The target was a DUF1493 domain-containing protein from Enterobacterales. Its binding site combined helical and loop residues, with acidic side chains interspersed among hydrophobic ones.

Target sequence: MVNQGQDVEKEVFKLVETYNGRSLFSRKRFELRHDTDLNEDFRMAPEDAYELMESYVDKFDINPKTIHFERYFPESFSDPHDPLTIQLLIDSANAGRWLGK

Starting antibody Fv: VH: QVQLQQSGPRLVRPSQTLSLTCAISGDASIDDENGWSWIRQSPSRGLEWLGRTQYLFRWRNDYAVSVKSRITVNPDTSRNQFTLQLNSVTPEDTALYYCARVKSVGYSAIKTYFDYWGQGTLVTVSS VL: QSALTQPASVSGSPGQSITISCTGTSSDVEYFNYVNWYQQHPDKAPKVLLYEVSKRPSGVSSRFSGSKSGNTASLTISGLQAEDQADYHCSSYANRRTQVFGGGTKLTVL

Predicted structure:
Amino acid sequence: MVNQGQDVEKEVFKLVETYNGRSLFSRKRFELRHDTDLNEDFRMAPEDAYELMESYVDKFDINPKTIHFERYFPESFSDPHDPLTIQLLIDSANAGRWLGK
Amino acid sequence: QVQLQQSGPRLVRPSQTLSLTCAISGDASIDDENGWSWIRQSPSRGLEWLGRTQYLFRWRNDYAVSVKSRITVNPDTSRNQFTLQLNSVTPEDTALYYCARVKSVGYSAIKTYFDYWGQGTLVTVSS
Amino acid sequence: QSALTQPASVSGSPGQSITISCTGTSSDVEYFNYVNWYQQHPDKAPKVLLYEVSKRPSGVSSRFSGSKSGNTASLTISGLQAEDQADYHCSSYANRRTQVFGGGTKLTVL
Repeated sequence: MVNQGQDVEKEVFKLVETYNGRSLFSRKRFELRHDTDLNEDFRMAPEDAYELMESYVDKFDINPKTIHFERYFPESFSDPHDPLTIQLLIDSANAGRWLGK
Repeated sequence: QVQLQQSGPRLVRPSQTLSLTCAISGDASIDDENGWSWIRQSPSRGLEWLGRTQYLFRWRNDYAVSVKSRITVNPDTSRNQFTLQLNSVTPEDTALYYCARVKSVGYSAIKTYFDYWGQGTLVTVSS
Repeated sequence: QSALTQPASVSGSPGQSITISCTGTSSDVEYFNYVNWYQQHPDKAPKVLLYEVSKRPSGVSSRFSGSKSGNTASLTISGLQAEDQADYHCSSYANRRTQVFGGGTKLTVL
């Protein structure tokens, strides 16, 4: 369990960083920021984002039933999506629950 | 309490598809956080994990490398059950088949064990 | 091939303690924090005895205990009883998403 805000921030960035430069859609290293949307900005493949979110909920003990993945990575890319930002991941981990929609 | 009740044919011809069903009853549902697996047992190979279906953020399926090209495990939320389909069977697929629930400690994918098992179905693959 | 190796058989007399080993080849020591043990009587489904090496589910006798050292997990049965005669299986994950079982150990109570 991670109990300090600075430790949470570092761990979330570390987790997302393991996917940097590995996307089928981008081979270049992306400069990750707190407002980076994992879908719109970082352009993670849905399978990678799913895997990341599995690791995330296990690491921070967040109930995955409260997370509606399709809201952030919809099947139809003509549908609008909510941002899945690094800040949302950090804030939710610090809260011990999912703060997104 | 949770109960897993298996059903399906006991004799399947070579090259056909083996199909088994596992119905879940009691204080459990197929779309809770637990996983739902098929495991088989034969004298030559002992217990062999085949695959799992699980609802986390969406349905996910994971399969043993040895059967990955031939296996499908499907959830059915309306009937609270899950199925095994194993295509292109040979006599080496003859085994006692079990379904089992995968219990997780927290939401871990690796801190898991099989806490409830079905009664077993002996499937013979023979012409 | 199975990543978990067990002896094919072990035996003991009533009242004695016996140990069944489960040896992996993984270089990741965290791998062996998640070994589980199952007991299987003839014509019955397996039943979990231990999970995460040494934790006992409710209803499992304290005569069953577990430990690990390096790449070897061990199931110890103390105060051996005739009803302990069964097959014993270890398991763990093979990778993040898949499972493996050991080959199984037949325990004979003499």

All structures and outcomes here were predicted by a model, and none was checked by experiment. Binder residues are marked heavy or light and numbered sequentially along each chain; unmarked residues belong to the target.

## Mutant 1: heavy S108Y

Heavy Ser108, in CDR-H3, formed a backbone hydrogen bond to Asp58. With tyrosine there, the mutant came out far behind the parent sequence in the prediction. It could not be placed reliably on the target, perhaps because the ring needed more room than was available.

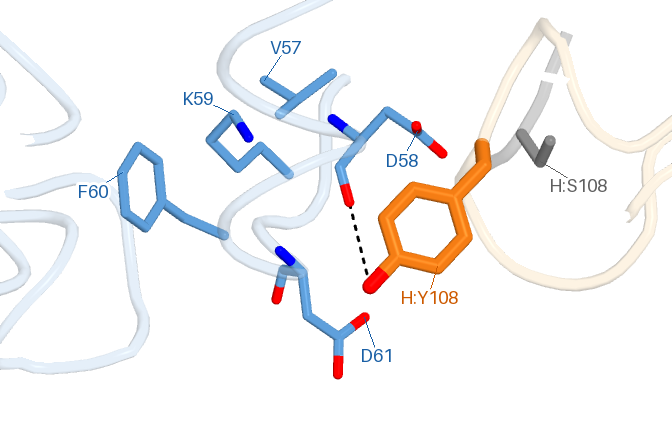
Heavy S108Y near Val57, Asp58 and Asp61, with the old side chain gray, the new one orange and target residues blue. In every panel, a dashed line is a polar contact in that particular model; the description keeps to bonds found in a majority of the models.

## Mutant 2: heavy Y107E

Glutamate replaced heavy Tyr107, a CDR-H3 residue that lay against Asp61, Ile62, Asn63 and Pro64. The modelled interaction became much weaker. No dependable binding geometry emerged, plausibly because a broad ring had given way to a negative charge beside Asp58 and Asp61.

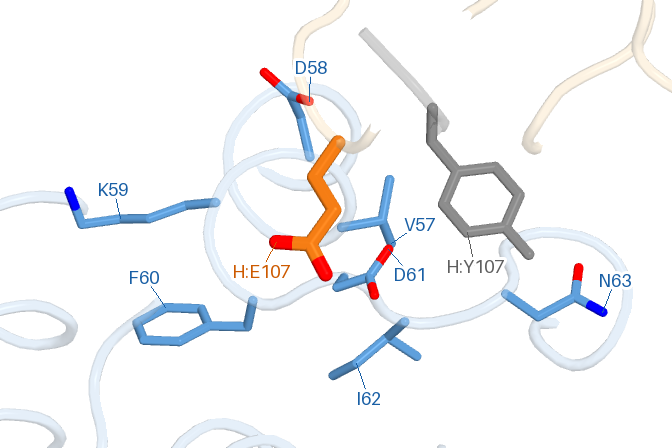
Heavy Y107E laid onto the parent's pose, beside target residues Val57 through Asn63.

## Mutant 3: heavy Y107R

The same tyrosine, resting on the loop from Asp61 to Pro64, was changed to arginine. This mutant fell behind in the prediction. Its placement was uncertain, but the smaller setback suggested that this acidic area tolerated arginine better than glutamate.

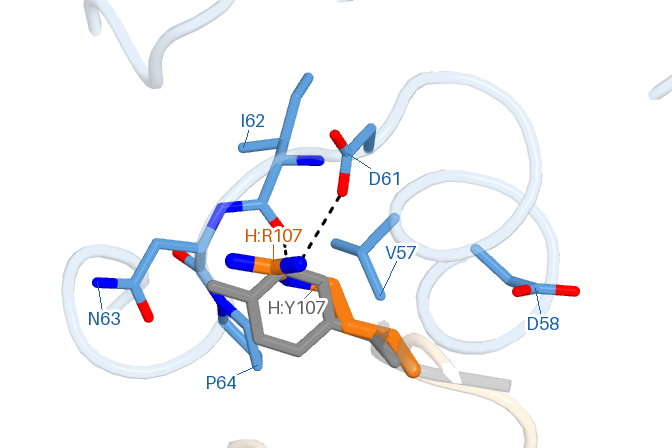
Heavy Y107R with Val57, Asp58 and Asp61 through Pro64.

## Mutant 4: light R97F

Light Arg97, in CDR-L3, had no consistent target contact and was mutated to phenylalanine. The modelled interaction weakened. No reliable structure was available to explain this, although losing positive charge near an acidic surface may have contributed.

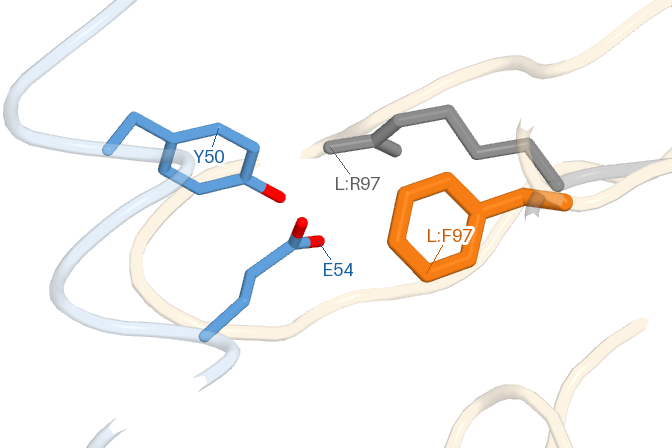
Light R97F laid onto the parent's pose, near Tyr50 and Glu54.

## Mutant 5: heavy E33T

Threonine was substituted for heavy Glu33, which only grazed Lys65 from CDR-H1. The mutant came out ahead in the prediction and became the parent sequence. Threonine packed against Lys65, while heavy Arg60 lost its salt bridge to Glu54. The shorter side chain may have fitted more snugly against the lysine.

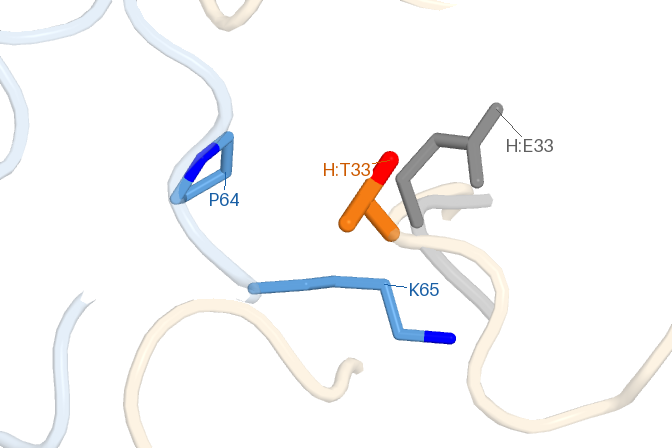
Heavy E33T beside Pro64 and Lys65.

## Mutant 6: heavy Y107V

In the new parent sequence, heavy Tyr107 contacted Val57, Asp58, Asn63 and Pro64 and made a backbone hydrogen bond to Asp58. Mutation to valine greatly weakened the modelled interaction. The binding arrangement was unresolved; valine was probably too short to cover the same surface.

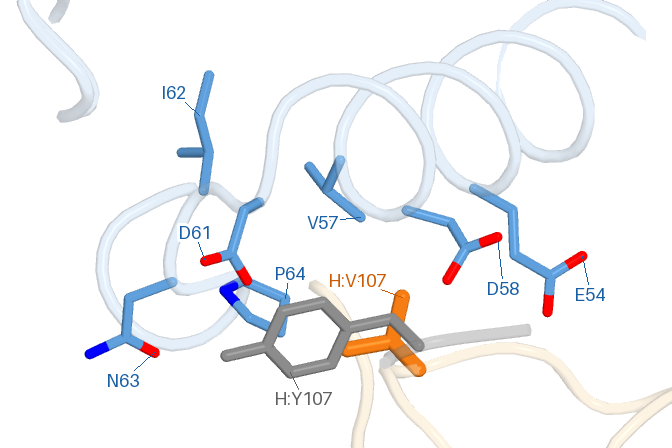
Heavy Y107V with Val57, Asp58, Asn63 and Pro64.

## Mutant 7: heavy A109P

Heavy Ala109, in CDR-H3, made marginal contact with Glu54 and was changed to proline. The modelled interaction grew stronger, and the mutation was kept. Proline rested against Glu54, and its ring may also have steadied the loop by restricting backbone motion.

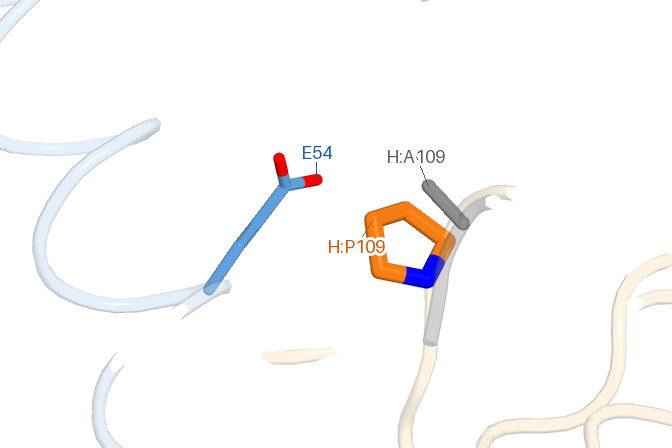
Heavy A109P next to Glu54.

## Mutant 8: light R96A

Alanine replaced light Arg96, a CDR-L3 residue that lay against Glu51 and formed salt bridges with Glu51 and Glu54. The prediction put this mutant behind. Alanine held no lasting contact, and a salt bridge from heavy Arg60 to Glu47 also disappeared. Lost charge pairing was the likely cause.

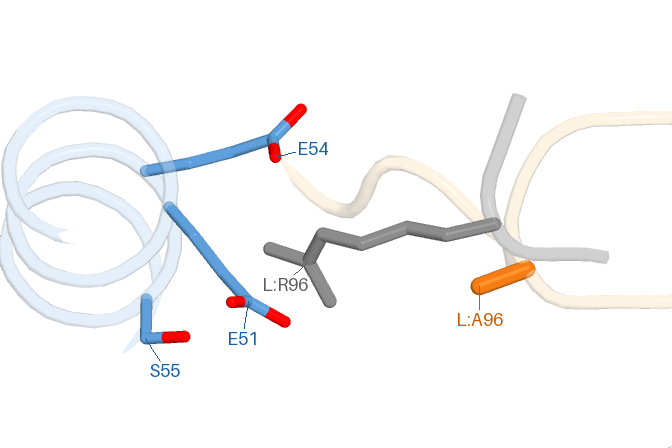
Light R96A with Glu51, Glu54 and Ser55.

## Mutant 9: heavy Y107I

Heavy Tyr107, now touching Val57 and Asp61 through Pro64, was exchanged for isoleucine. The mutant trailed far behind in the prediction. Isoleucine reached only Val57 and Pro64, suggesting that hydrophobicity could not make up for the span of the ring.

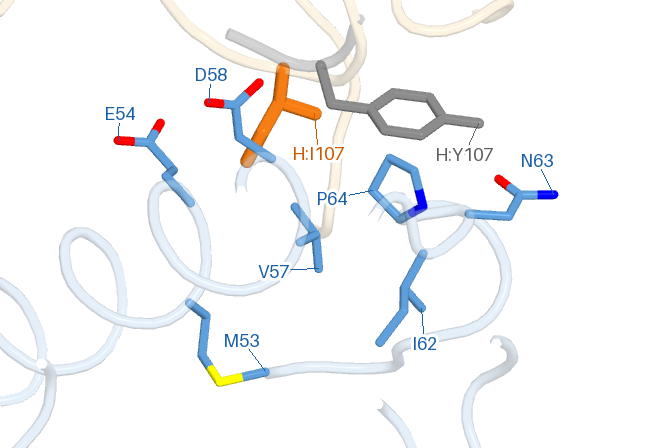
Heavy Y107I with Val57, Ile62, Asn63 and Pro64.

## Mutant 10: heavy Q54K

Heavy Gln54, in CDR-H2, lacked any persistent target contact. Changing it to lysine strengthened the modelled interaction, and this mutant became the parent sequence. Lysine made no stable contact either, but backbone hydrogen bonds appeared from heavy Leu56 to Tyr50 and from heavy Tyr107 and heavy Ser108 to Asp58. Heavy Thr33 lost contact with Pro64, as did heavy Tyr107 with Ile62. The benefit seemed indirect, perhaps through loop adjustment or attraction to the acidic site.

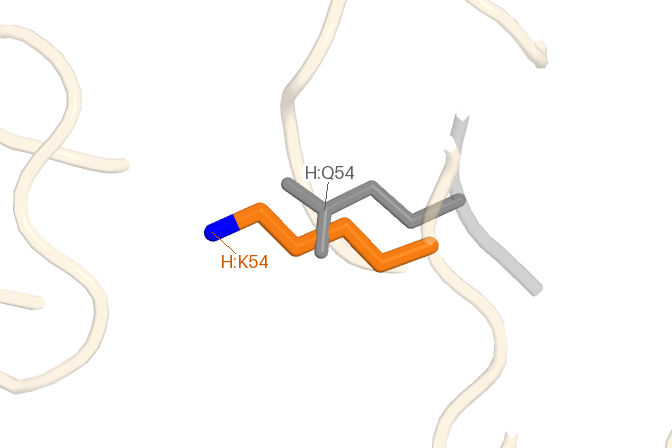
Heavy Q54K, with no target residue near enough to be drawn.

## Mutant 11: heavy G106N

Asparagine was introduced at heavy Gly106, which only brushed Asp58 from CDR-H3. The prediction was essentially unchanged, and glycine was retained. Asparagine hydrogen-bonded to both the backbone and side chain of Asp58, but the cost of displacing water may have offset these bonds.

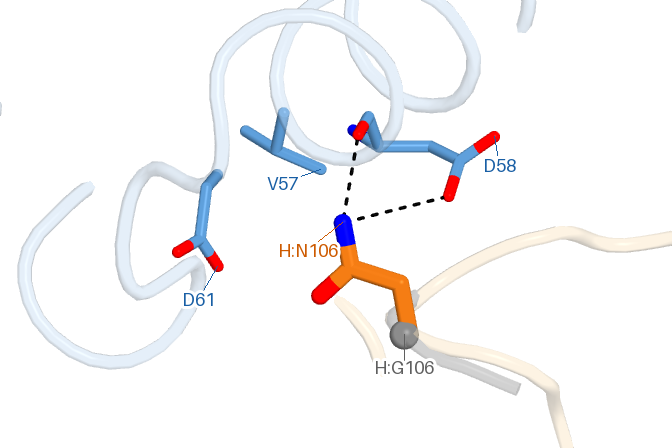
Heavy G106N near Val57, Asp58 and Asp61.

## Mutant 12: heavy R58V

Heavy Arg58, in CDR-H2, leaned on Tyr50 and was mutated to valine. The mutant came out about level in the prediction and was not carried forward. Valine touched Tyr50 and Phe69, while heavy Leu56 lost its backbone hydrogen bond to Tyr50, possibly an even trade.

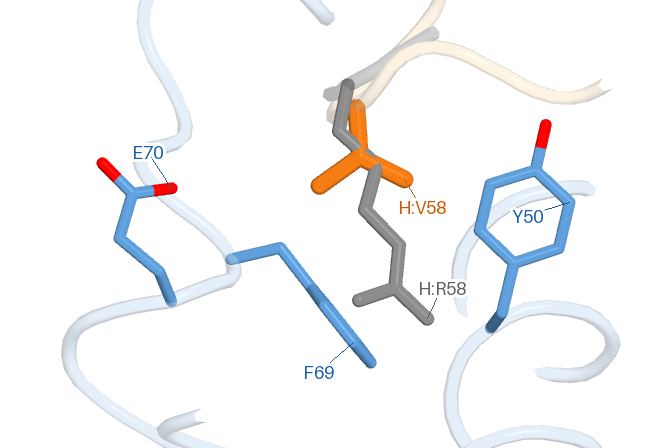
Heavy R58V with Tyr50, Phe69 and Glu70.

## Mutant 13: heavy Y107R

Arginine again replaced heavy Tyr107, which in this parent sequence contacted Val57, Asp58, Asp61 and Pro64, with a backbone hydrogen bond to Asp58. The modelled interaction got weaker. Yet arginine kept most of those contacts and added a salt bridge to Asp61 and a hydrogen bond to the Ile62 backbone. The contacts did not explain the decline, though immobilizing a flexible, charged side chain may have been costly.

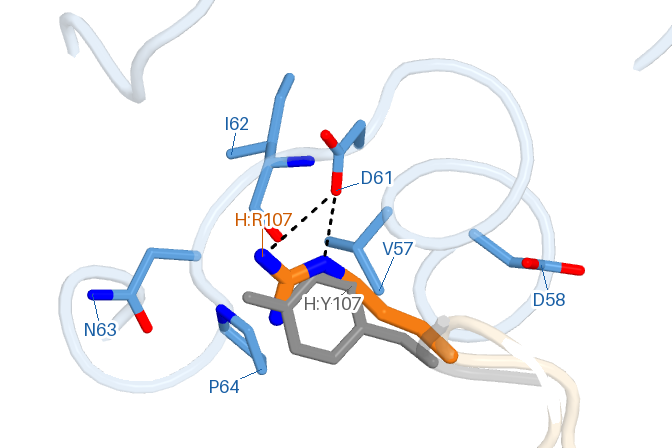
Heavy Y107R among Val57, Asp58, Asp61, Ile62 and Pro64.

## Mutant 14: heavy Y107V

Valine was also retried at heavy Tyr107, starting from the same contacts with Val57, Asp58, Asp61 and Pro64. In the prediction, it finished far behind the parent sequence. Valine touched only Val57 and Asp58. Lys65 lost its salt bridge with heavy Asp31 and its packing with heavy Thr33, and heavy Ser108 lost its bond to Asp58. The tyrosine therefore appeared to support neighbouring contacts as well.

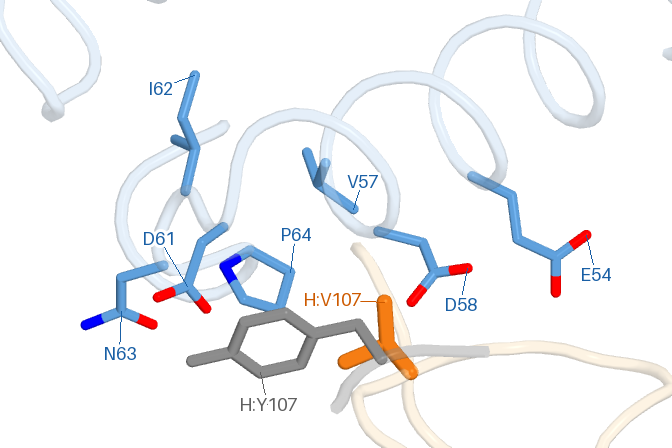
Heavy Y107V near Val57, Asp58, Asp61 and Pro64.

## Mutant 15: heavy P109Q

Heavy Pro109, which sat against Glu54, was changed to glutamine. A weaker modelled interaction resulted. Glutamine scarcely reached Glu54, the heavy Leu56 bond and heavy Arg60 packing to Tyr50 were lost, and heavy Tyr107 gave up its bond to Asp58 while gaining contact with Ile62. Together with the alanine comparison, this suggested that proline helped shape the loop.

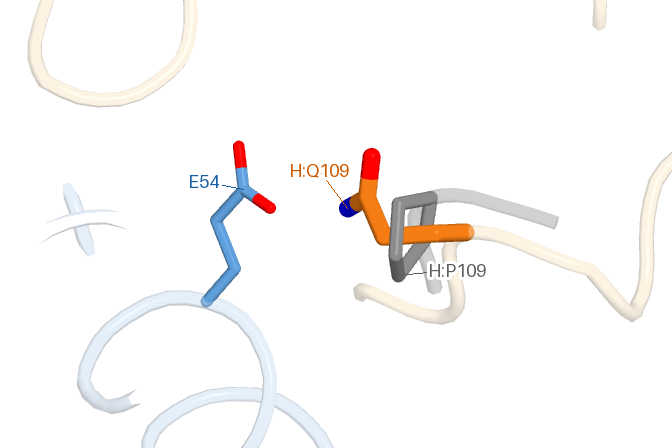
Heavy P109Q beside Glu54.

## Mutant 16: heavy T33F

Phenylalanine replaced heavy Thr33, which rested on Lys65. The mutant came out ahead in the prediction and was kept. The ring covered both Pro64 and Lys65, heavy Tyr55 gained a hydrogen bond to His68, and heavy Phe57 formed a backbone-to-backbone hydrogen bond with Phe69. These gains apparently outweighed the loss of heavy Asp31's hydrogen bond and salt bridge to Lys65 and of heavy Leu56's contact with Glu54.

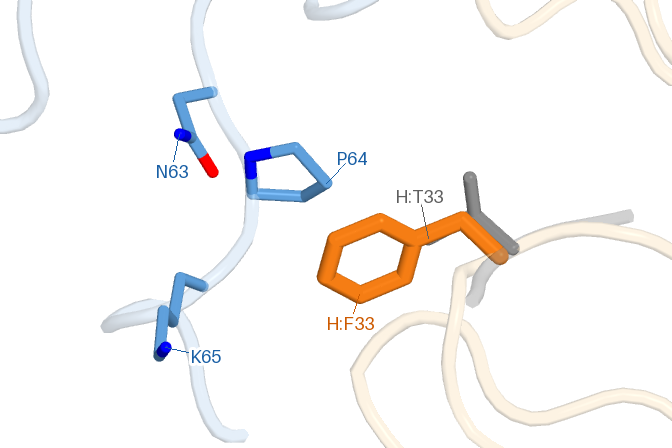
Heavy T33F with Asn63, Pro64 and Lys65.

## Final design and target preferences

The best design carried heavy E33F (by way of threonine), heavy Q54K and heavy A109P. It came out far ahead of the starting Fv in the prediction, with a confidently modelled interface.

Final sequence: VH: QVQLQQSGPRLVRPSQTLSLTCAISGDASIDDFNGWSWIRQSPSRGLEWLGRTKYLFRWRNDYAVSVKSRITVNPDTSRNQFTLQLNSVTPEDTALYYCARVKSVGYSPIKTYFDYWGQGTLVTVSS VL: QSALTQPASVSGSPGQSITISCTGTSSDVEYFNYVNWYQQHPDKAPKVLLYEVSKRPSGVSSRFSGSKSGNTASLTISGLQAEDQADYHCSSYANRRTQVFGGGTKLTVL

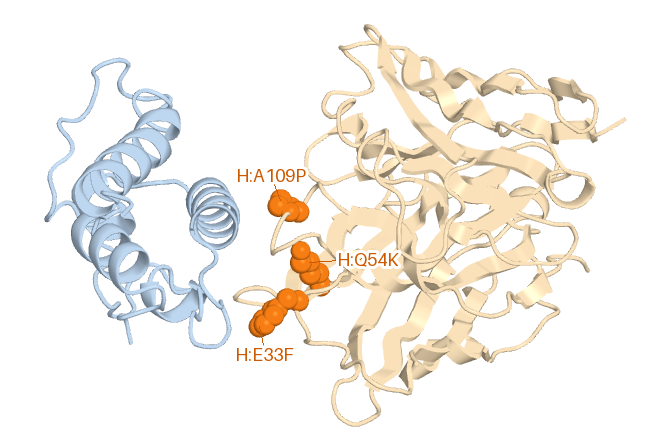
The final complex, with the target pale blue, the binder pale orange and side chains that differ from the start shown as orange spheres.

The predictions favored aromatic packing around Pro64, from tyrosine at heavy 107 and phenylalanine at heavy 33. Heavy Phe57, never mutated, also spanned a broad patch including Tyr50, Met53, Val57, Ile67 and Phe69. In CDR-H3, they preferred serine to tyrosine at heavy 108, and rigid proline at heavy 109. Positive charge was favored at light 96, facing Glu51 and Glu54; at light 97, which paired with Glu54 in the final model; and, without direct contact, at heavy 54. Heavy 58 tolerated valine and heavy 106 asparagine, with no predicted gain.

By these predictions, the changes to avoid were added bulk at heavy 108, loss of either light-chain arginine at 96 or 97, and every tested replacement of heavy Tyr107, especially acidic or branched aliphatic ones.